Side-chain swaps in a minibinder for a bacterial ferredoxin

The target was a bacterial 4Fe-4S ferredoxin.

Target sequence: MTKKNIVVIYFSGTNVTATYAKAIAKELTKLGNQVRDFNITPYASRQIPLAVEEYDGFIFGFPVYSDIAPGVVNEWLTKLDGKGKKCAMFFTYGGRTSGYAHFHTFQLLQHAGFQVEFSAEFPGPHTYNVGGWTALTDRPNSNDMDVARNFAALAIQRFSAPETSGFILQKPFGYKQAMDAKKNRPQRTERGWTNPVRSTETCDMCRLCETECPTQSFNADTGLSDFTTCIDCMHCVYICPQQVIKINEGMKGAYQKFLSDYCLTEEMMSAKKSKLITRSWEAAA

Starting binder: MKKETKEEKLIKKLSRSLIKQSSQLSYLKEVSDDKEEIQKLLDKVLKDIEIYDDKFPDYNNHPKVSF

Here is the predicted structure of the unmutated complex.
């Protein structure tokens, strides 16, 4: 067994991506490799240089926010020099779709000088479940974890091969229009339902909400997030040890609107499967 | 406020129909053994969505709000 030095890099707001990343890291270790986890969720973590030369292979795991990986992740990826190193990527999503994330991140990683060997996607609880949604509360299940272990096995197989896999993704239909819509999205001018706020309940001022914020948007002194820079990742809601950071209760009602707007049912979302993506047509939105 | 024209109502109805078709085909792909063949049908719907989104940007099939 050829031992490889592998880093699993992930961004995780509400623990879904981290759960899959840790399962993959555990299986890679079981397969005889040296594995480091690198959580890039906090702003400060992205200020730490990545020692690319020290690793044989890279795994990138990101949630899908509005059809692609988070903007702060995408910005961070543009600063990397992959030095021709092999990587694999995976995306987590809340039951609707992985959107354009496979192709979007593929382009960034290839441009950064990585060789992308394959992709994957894993469904899990929606980020807005912290606000009363009930999307995919039973995931990851045993089948999802089987796919995560298969991800680890395929990664080692391809990282160990002398040649690249030849993995390539074609631009999906609607990609340009979706990217143009994102460029033209107006900046928020007021606090919305998804912007986290500390309640009037007792806070012990540990400041995790501030130090863990991916965008430096949460101010622990005021208990408010800067709605112009917040990315609605809900990480502050998730990590608060006192559970006193909340989003607007109106988000419960938004769940049925979300389902109606996308012509979805909970049955349709529950049918979504974790899968490895080794061919371009498998990544189509 | 300007009233929606007959044409605008039709564009919205057809865009909604395309969203429904894409969601139903995506579901069938998840539950069927014929995934690649179903993807070919879904690609035709996705291409039509692309055409409508390009021609009618005010009525496109992309959500205006982030989730």
């Amino acid at each position: 067994m050829t031992k490889k030095n592998i880093v699993v890099i992930y961004f995780s707001g509400t623990n879904v991506t981290a759960t899959y990343a840790k399962a993959i890291a555990k299986e890679l270790t079981k397969l005889g490799n040296q594995v480091r986890d690198f959580n890039i969720t906090p702003y400060a973590s992205r200020q730490i240089p990545l020692a690319v030369e020290e690793y044989d292979g890279f795994i990138f795991g990101f949630p899908v926010y509005s059809d692609i990986a988070p903007g702060v992740v995408n910005e961070w990826l543009t600063k990397l020099d992959g030095k021709g190193k092999k990587c694999a990527m995976f995306f987590t999503y809340g039951g609707r779709t992985s959107g354009y994330a496979h192709f979007h991140t593929f382009q960034l990683l290839q441009h950064a000088g990585f060789q992308v060997e394959f992709s994957a996607e894993f469904p899990g609880p929606h980020t807005y479940n912290v606000g009363g949604w009930t999307a995919l509360t039973d995931r990851p299940n045993s089948n999802d974890m089987d796919v995560a272990r298969n991800f680890a096995a395929l990664a080692i197989q391809r990282f160990s091969a002398p040649e690249t896999s030849g993995f390539i993704l074609q631009k999906p239909f609607g990609y340009k229009q979706a990217m143009d819509a994102k460029k033209n999205r107006p900046q928020r001018t007021e606090r919305g339902w998804t912007n986290p706020v500390r309640s009037t309940e007792t806070c012990d001022m540990c400041r995790l909400c501030e130090t863990e914020c991916p965008t430096q948007s949460f101010n622990a002194d005021t208990g408010l997030s800067d709605f112009t820079t917040c990315i609605d990742c809900m990480h502050c809601v998730y990590i608060c040890p006192q559970q006193v950071i909340k989003i607007n209760e109106g988000m419960k009602g938004a769940y049925q609107k979300f389902l109606s707007d996308y012509c979805l049912t909970e049955e349709m979302m529950s049918a979504k499967k974790s899968k490895l993506i080794t061919r371009s047509w498998e990544a189509a939105a | 406020m300007k009233k929606e024209t007959k044409e605008e109502k039709l564009i919205k109805k057809l865009s909604r129909s395309l969203i429904k078709q894409s969601s139903q085909l995506s579901y069938l792909k998840e539950v069927s053994d014929d995934k690649e063949e179903i993807q070919k049908l879904l690609d035709k719907v996705l291409k039509d969505i692309e055409i409508y989104d390009d021609k009618f940007p005010d009525y496109n099939n992309h959500p205006k709000v982030s989730f």

All structures and changes in binding were computed predictions, unconfirmed by experiment.

Round 1 made two swaps in the binder, p.Lys29Glu and p.Phe67Gln, and the variant was predicted to bind far worse. Lys29, in the first helix, had sat near the target's like-charged Lys275, while Phe67, in the tail, had grazed the target's Phe258 and Tyr262. Removing a repulsion might have seemed helpful, but no reliable pose emerged to show what either swap did.

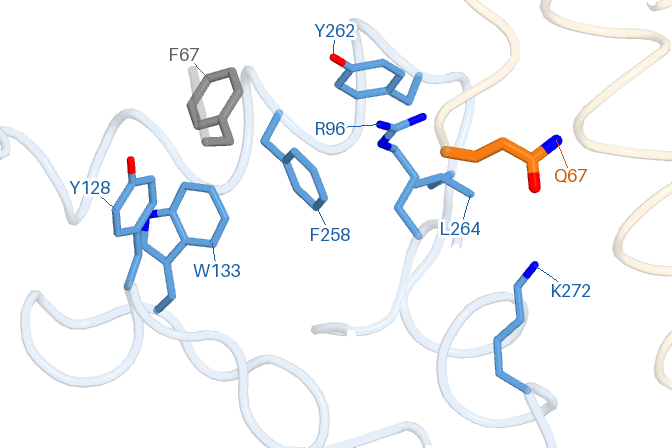
The p.Phe67Gln swap overlaid on the parent pose near target Trp133, Phe258 and Tyr262, with the old side chain gray, the new orange and target residues blue. Only one of the repeated predictions is pictured each time, with dashes for its possible hydrogen bonds; some don't hold up in repeat predictions, and the text doesn't count them.

Round 2 paired p.Leu42Ile with p.Asp54Glu in the second helix, and was inferior by the score. Before and after, these positions only brushed the target's Ala285 and Gln177, respectively, so the contacts left the decline unexplained.

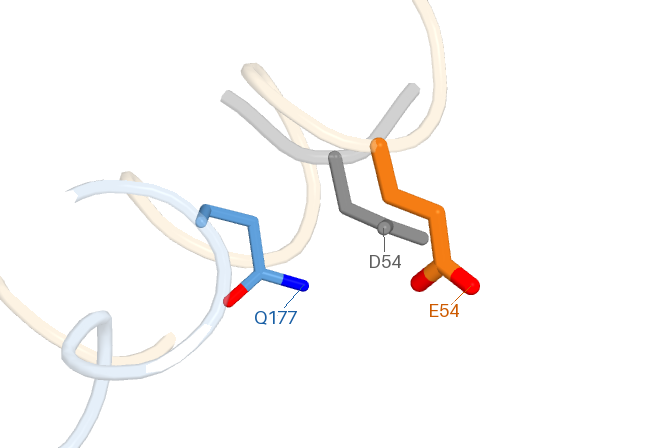
The p.Asp54Glu swap beside target Gln177.

In round 3, p.Gln24Ser and p.His62Trp gave a binder predicted to bind worse. Position 24 stayed marginal. Unlike the lightly touching histidine, Trp62 packed against the target's Trp133, Phe258 and Tyr262 and hydrogen-bonded to its Asp261. However, the pose shifted, and binder Leu46 and Pro63 lost their packing on target Phe173 and Tyr262. The bulky ring may have gained its contacts at the expense of others.

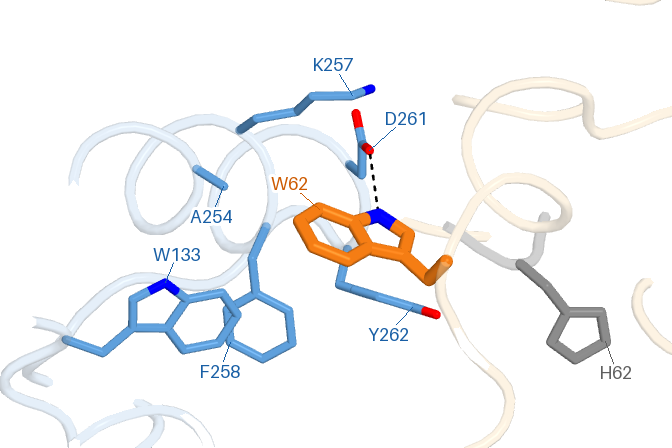
The p.His62Trp swap near target Trp133, Phe258, Asp261 and Tyr262, with the old binder overlaid on the new pose.

Round 4 tried p.Glu50Met and p.Asp53Phe in the second helix, and predicted binding was worse. Methionine kept the packing on target Phe173 and Gly174 but lost glutamate's hydrogen bond to the Gly174 backbone. Phe53 gave up aspartate's contact with target Gln177. This patch seemed to want more than a greasy surface.

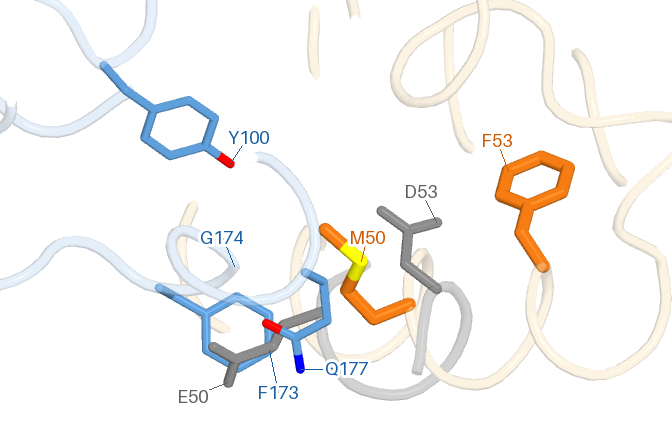
The p.Glu50Met and p.Asp53Phe swaps near target Phe173, Gly174 and Gln177.

Round 5 combined p.Ile19Leu, p.Lys29Glu, p.Glu30Leu and p.Leu42Met, and proved far inferior by the score. No dependable pose was found. Binder Glu30 had formed a salt bridge with target Lys275 and a hydrogen bond to the Lys273 backbone, neither possible for a leucine side chain. That was a plausible cause, though Glu29 had also appeared in round 1.

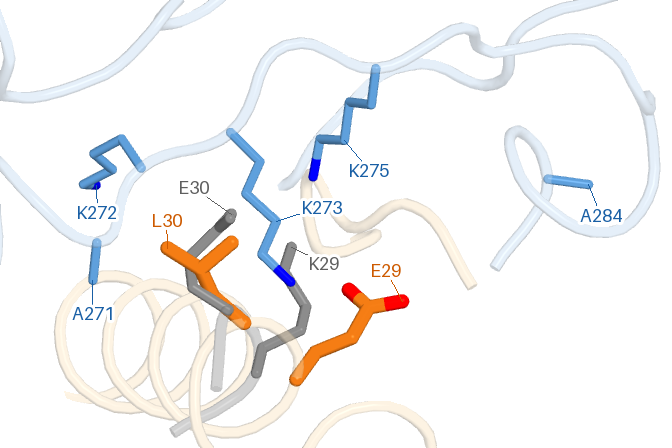
The p.Glu30Leu and p.Lys29Glu swaps near target Lys272, Lys273 and Lys275.

With p.Lys20Glu, p.Glu30Ile, p.Val31Pro and p.Asp43Gln, round 6 was predicted to bind far worse. Again the pose was uncertain and the acid at position 30 was gone. Proline could also have distorted the first helix, while Lys20 and Asp43 had packed on target Cys263 and Phe173, leaving several suspects.

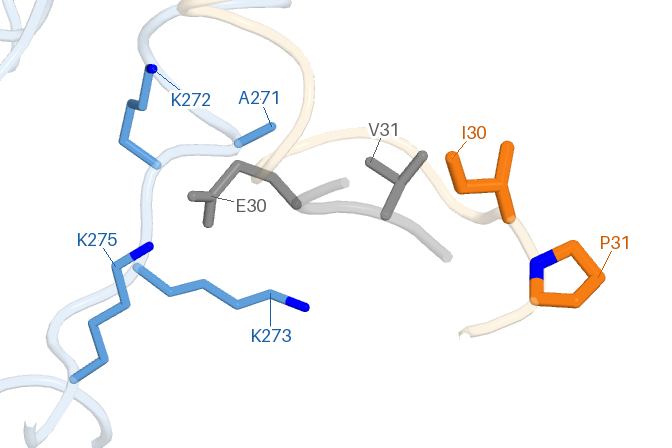
The p.Glu30Ile and p.Val31Pro swaps overlaid on the parent pose near target Ala271, Lys273 and Lys275.

Round 7 introduced p.Ser26Gly, p.Lys35Trp, p.Leu46Val and p.Glu50Gln, and came out far inferior by the score, without a trustworthy pose. All four original residues had engaged the target: Ser26 hydrogen-bonded to Lys272, Lys35 lay against Trp281, and Leu46 and Glu50 packed on Phe173. Glycine removed a hydroxyl and valine shortened a hydrophobic reach, but the effects could not be separated.

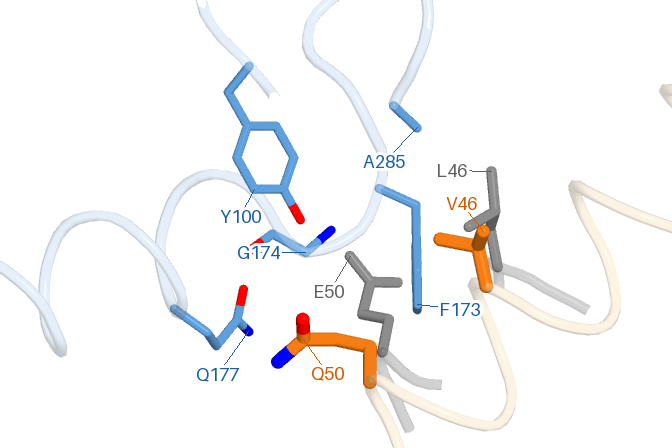
The p.Glu50Gln and p.Leu46Val swaps near target Phe173, Gly174 and Ala285.

Round 8 brought p.Tyr27Met and p.Asp54Gln, and the prediction was for far worse binding, with no settled pose. Tyr27, in the first helix, had hydrogen-bonded to target Glu267 and packed on Met268 and Ala271. Methionine offered neither hydroxyl nor ring, and since Asp54 had made little contact, losing the tyrosine was the likelier cause.

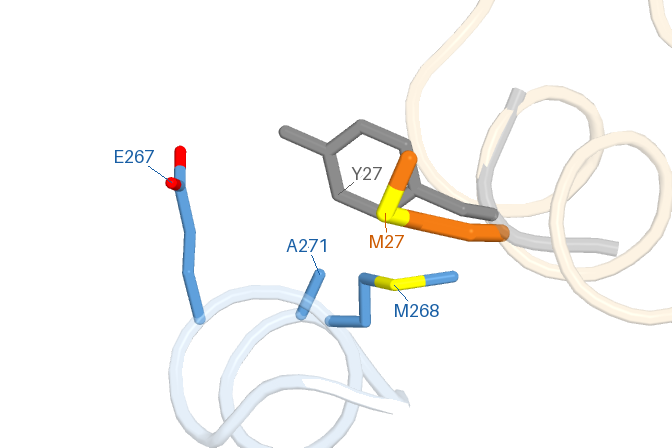
The p.Tyr27Met swap overlaid on the parent pose near target Glu267, Met268 and Ala271.

Round 9 changed the tail with p.Ser66Asn and p.Phe67Tyr, and this variant was predicted to bind better. Both positions had only skimmed the target. Now Asn66 hydrogen-bonded to the target's Ser66 and Arg185, and through its backbone to Tyr128, while Tyr67 packed among the target's Trp133, Phe258 and Tyr262. An amide for polar partners and a ring for aromatic ones probably anchored the tail. This became the parent sequence.

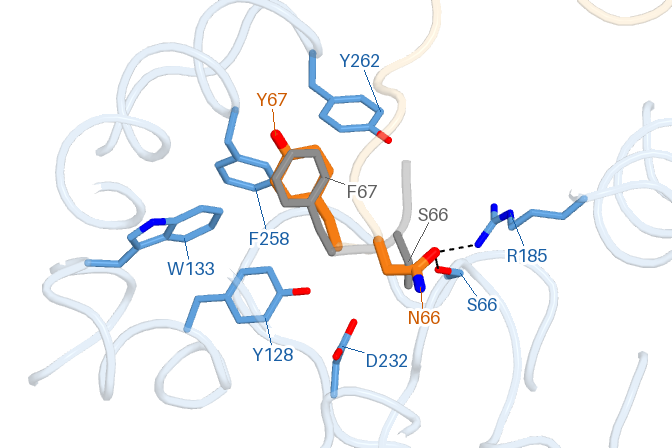
The p.Phe67Tyr and p.Ser66Asn swaps among target Ser66, Tyr128, Trp133, Arg185, Phe258 and Tyr262.

Round 10 applied p.Ile19Pro and p.Tyr67Leu to that parent sequence and was inferior by the score. The pose moved, and Leu67 left the aromatic cluster for target Thr97 and Ala285. Pro19, an awkward residue within a helix, kept isoleucine's contact with target Cys263 but lost Tyr262. Either loss could have mattered.

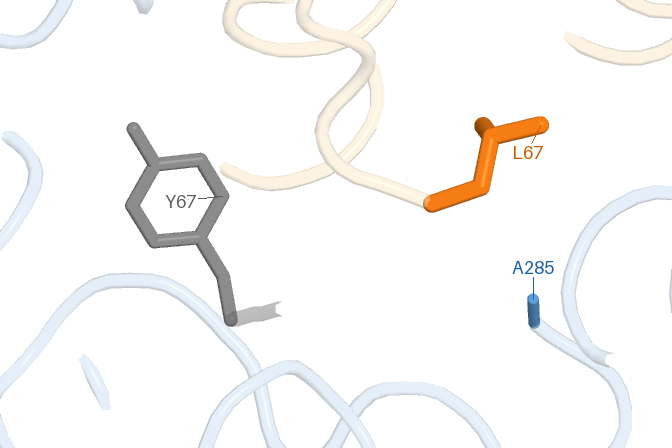
The p.Tyr67Leu swap near target Ala285, with the old binder overlaid on the new pose.

For round 11, the swaps were p.Leu42Arg and p.Lys47Asn, and predicted binding was worse. Arg42 lost leucine's faint contact with target Ala285, and Asn47 lost lysine's packing on Phe173, perhaps for lack of a long carbon chain. In the shifted pose, binder Asp43 also left Phe173, and Glu50 lost its hydrogen bond to target Gly174.

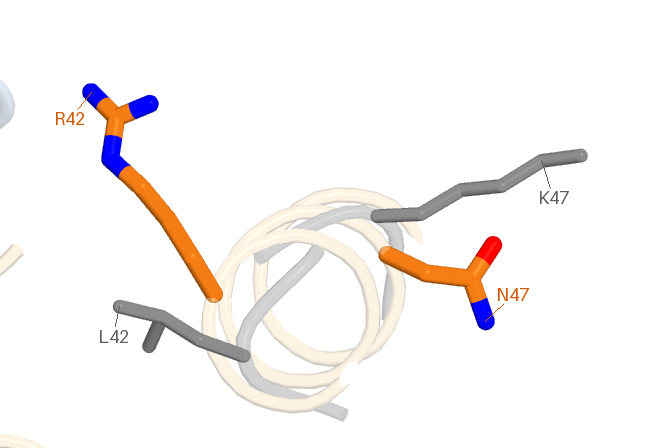
The p.Lys47Asn and p.Leu42Arg swaps, with the old binder overlaid on the new pose and no target residue near enough to draw.

Round 12, with p.Asp43Asn and p.Glu50Arg, was inferior by the score. Asn43 slipped off target Phe173, as did the unchanged Leu46. Arg50 still packed there but no longer bonded to the target's Gly174 backbone. Arginine cannot accept a hydrogen bond as glutamate does, which may have contributed.

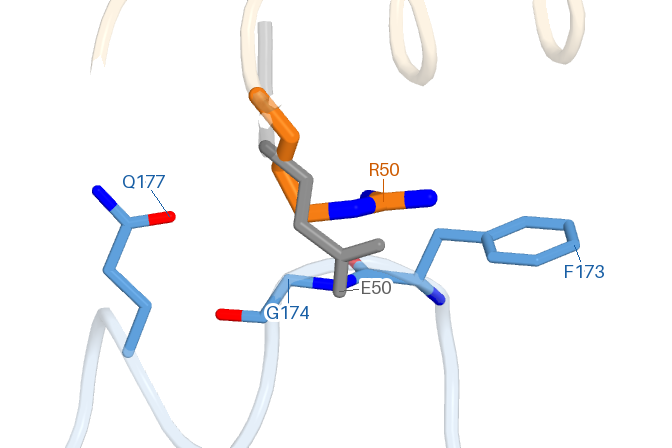
The p.Glu50Arg swap near target Phe173, Gly174 and Gln177.

Round 13 made p.Ile49Met and p.Pro63Gly, yielding a design predicted to bind better. Position 49 had no lasting target contact either way, and glycine actually gave up proline's packing on target Tyr262. Elsewhere, binder Asp54 gained a hydrogen bond to target Gln177, and the backbone of binder His62 gained one to Arg185. A more flexible tail may have settled more comfortably, though the swaps were not tested apart. Both entered the parent sequence.

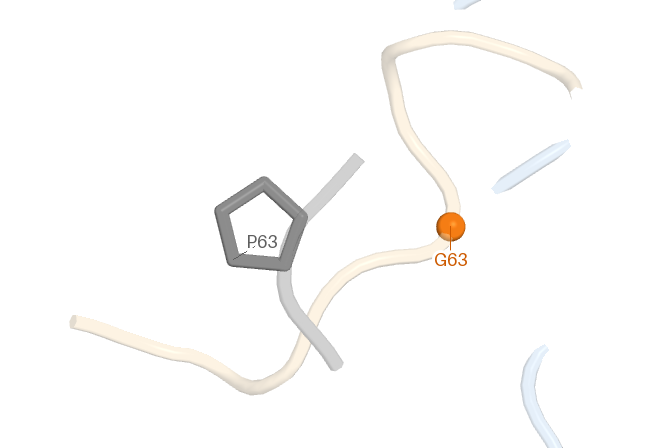
The p.Pro63Gly swap, with the old binder overlaid on the new pose and no target residue near enough to draw.

Round 14 combined p.Leu42Phe, p.Lys44Ile, p.Tyr52Phe and p.Asn61Ile, and was superior by the score. Phe42 packed on target Ala285, which leucine had merely grazed, and Ile61 reached target Asp261 and Tyr262, where asparagine had made no stable contact. Positions 44 and 52 remained off the interface. Added hydrophobic packing was a reasonable explanation, though no single swap could claim the gain. All four were kept.

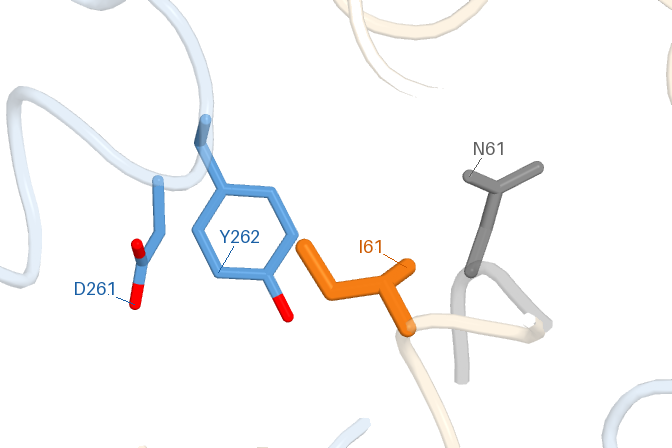
The p.Asn61Ile swap beside target Asp261 and Tyr262.

That design, carrying the swaps from rounds 9, 13 and 14, was the best overall. It had a confidently modelled interface and was predicted to bind far better than the start.

Final binder: MKKETKEEKLIKKLSRSLIKQSSQLSYLKEVSDDKEEIQKLFDIVLKDMEIFDDKFPDYNIHGKVNY

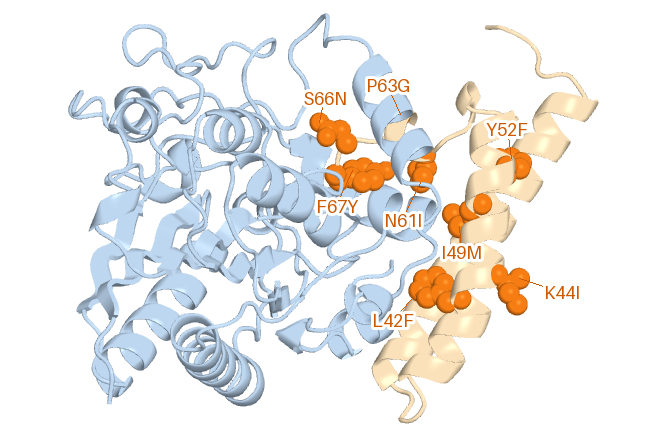
The final complex, with the target pale blue, the binder pale orange and side chains differing from the start as orange spheres.

Because swaps always came in groups, the lessons for individual positions remained inferences. On the binder's first helix, the predictions favored keeping an acid at 30 for target Lys275, a tyrosine at 27 for Glu267 and Met268, a hydroxyl at 26 for Lys272, and isoleucine at 19 against Tyr262.

On the second helix, they favored Asp43, Leu46, Lys47 and Glu50 gathered around target Phe173, with Glu50 also bonding to the Gly174 backbone, and a phenylalanine at 42 against target Ala285. In the tail, they favored a hydrophobic residue at 61, glycine at 63, an amide at 66 for target Ser66 and Arg185, and tyrosine at 67 for the target's Trp133, Phe258 and Tyr262.

They argued against replacing Glu30 or Glu50, putting an acid at 29, introducing proline into the first helix, placing tryptophan at 62, or removing the ring at 27 or 67.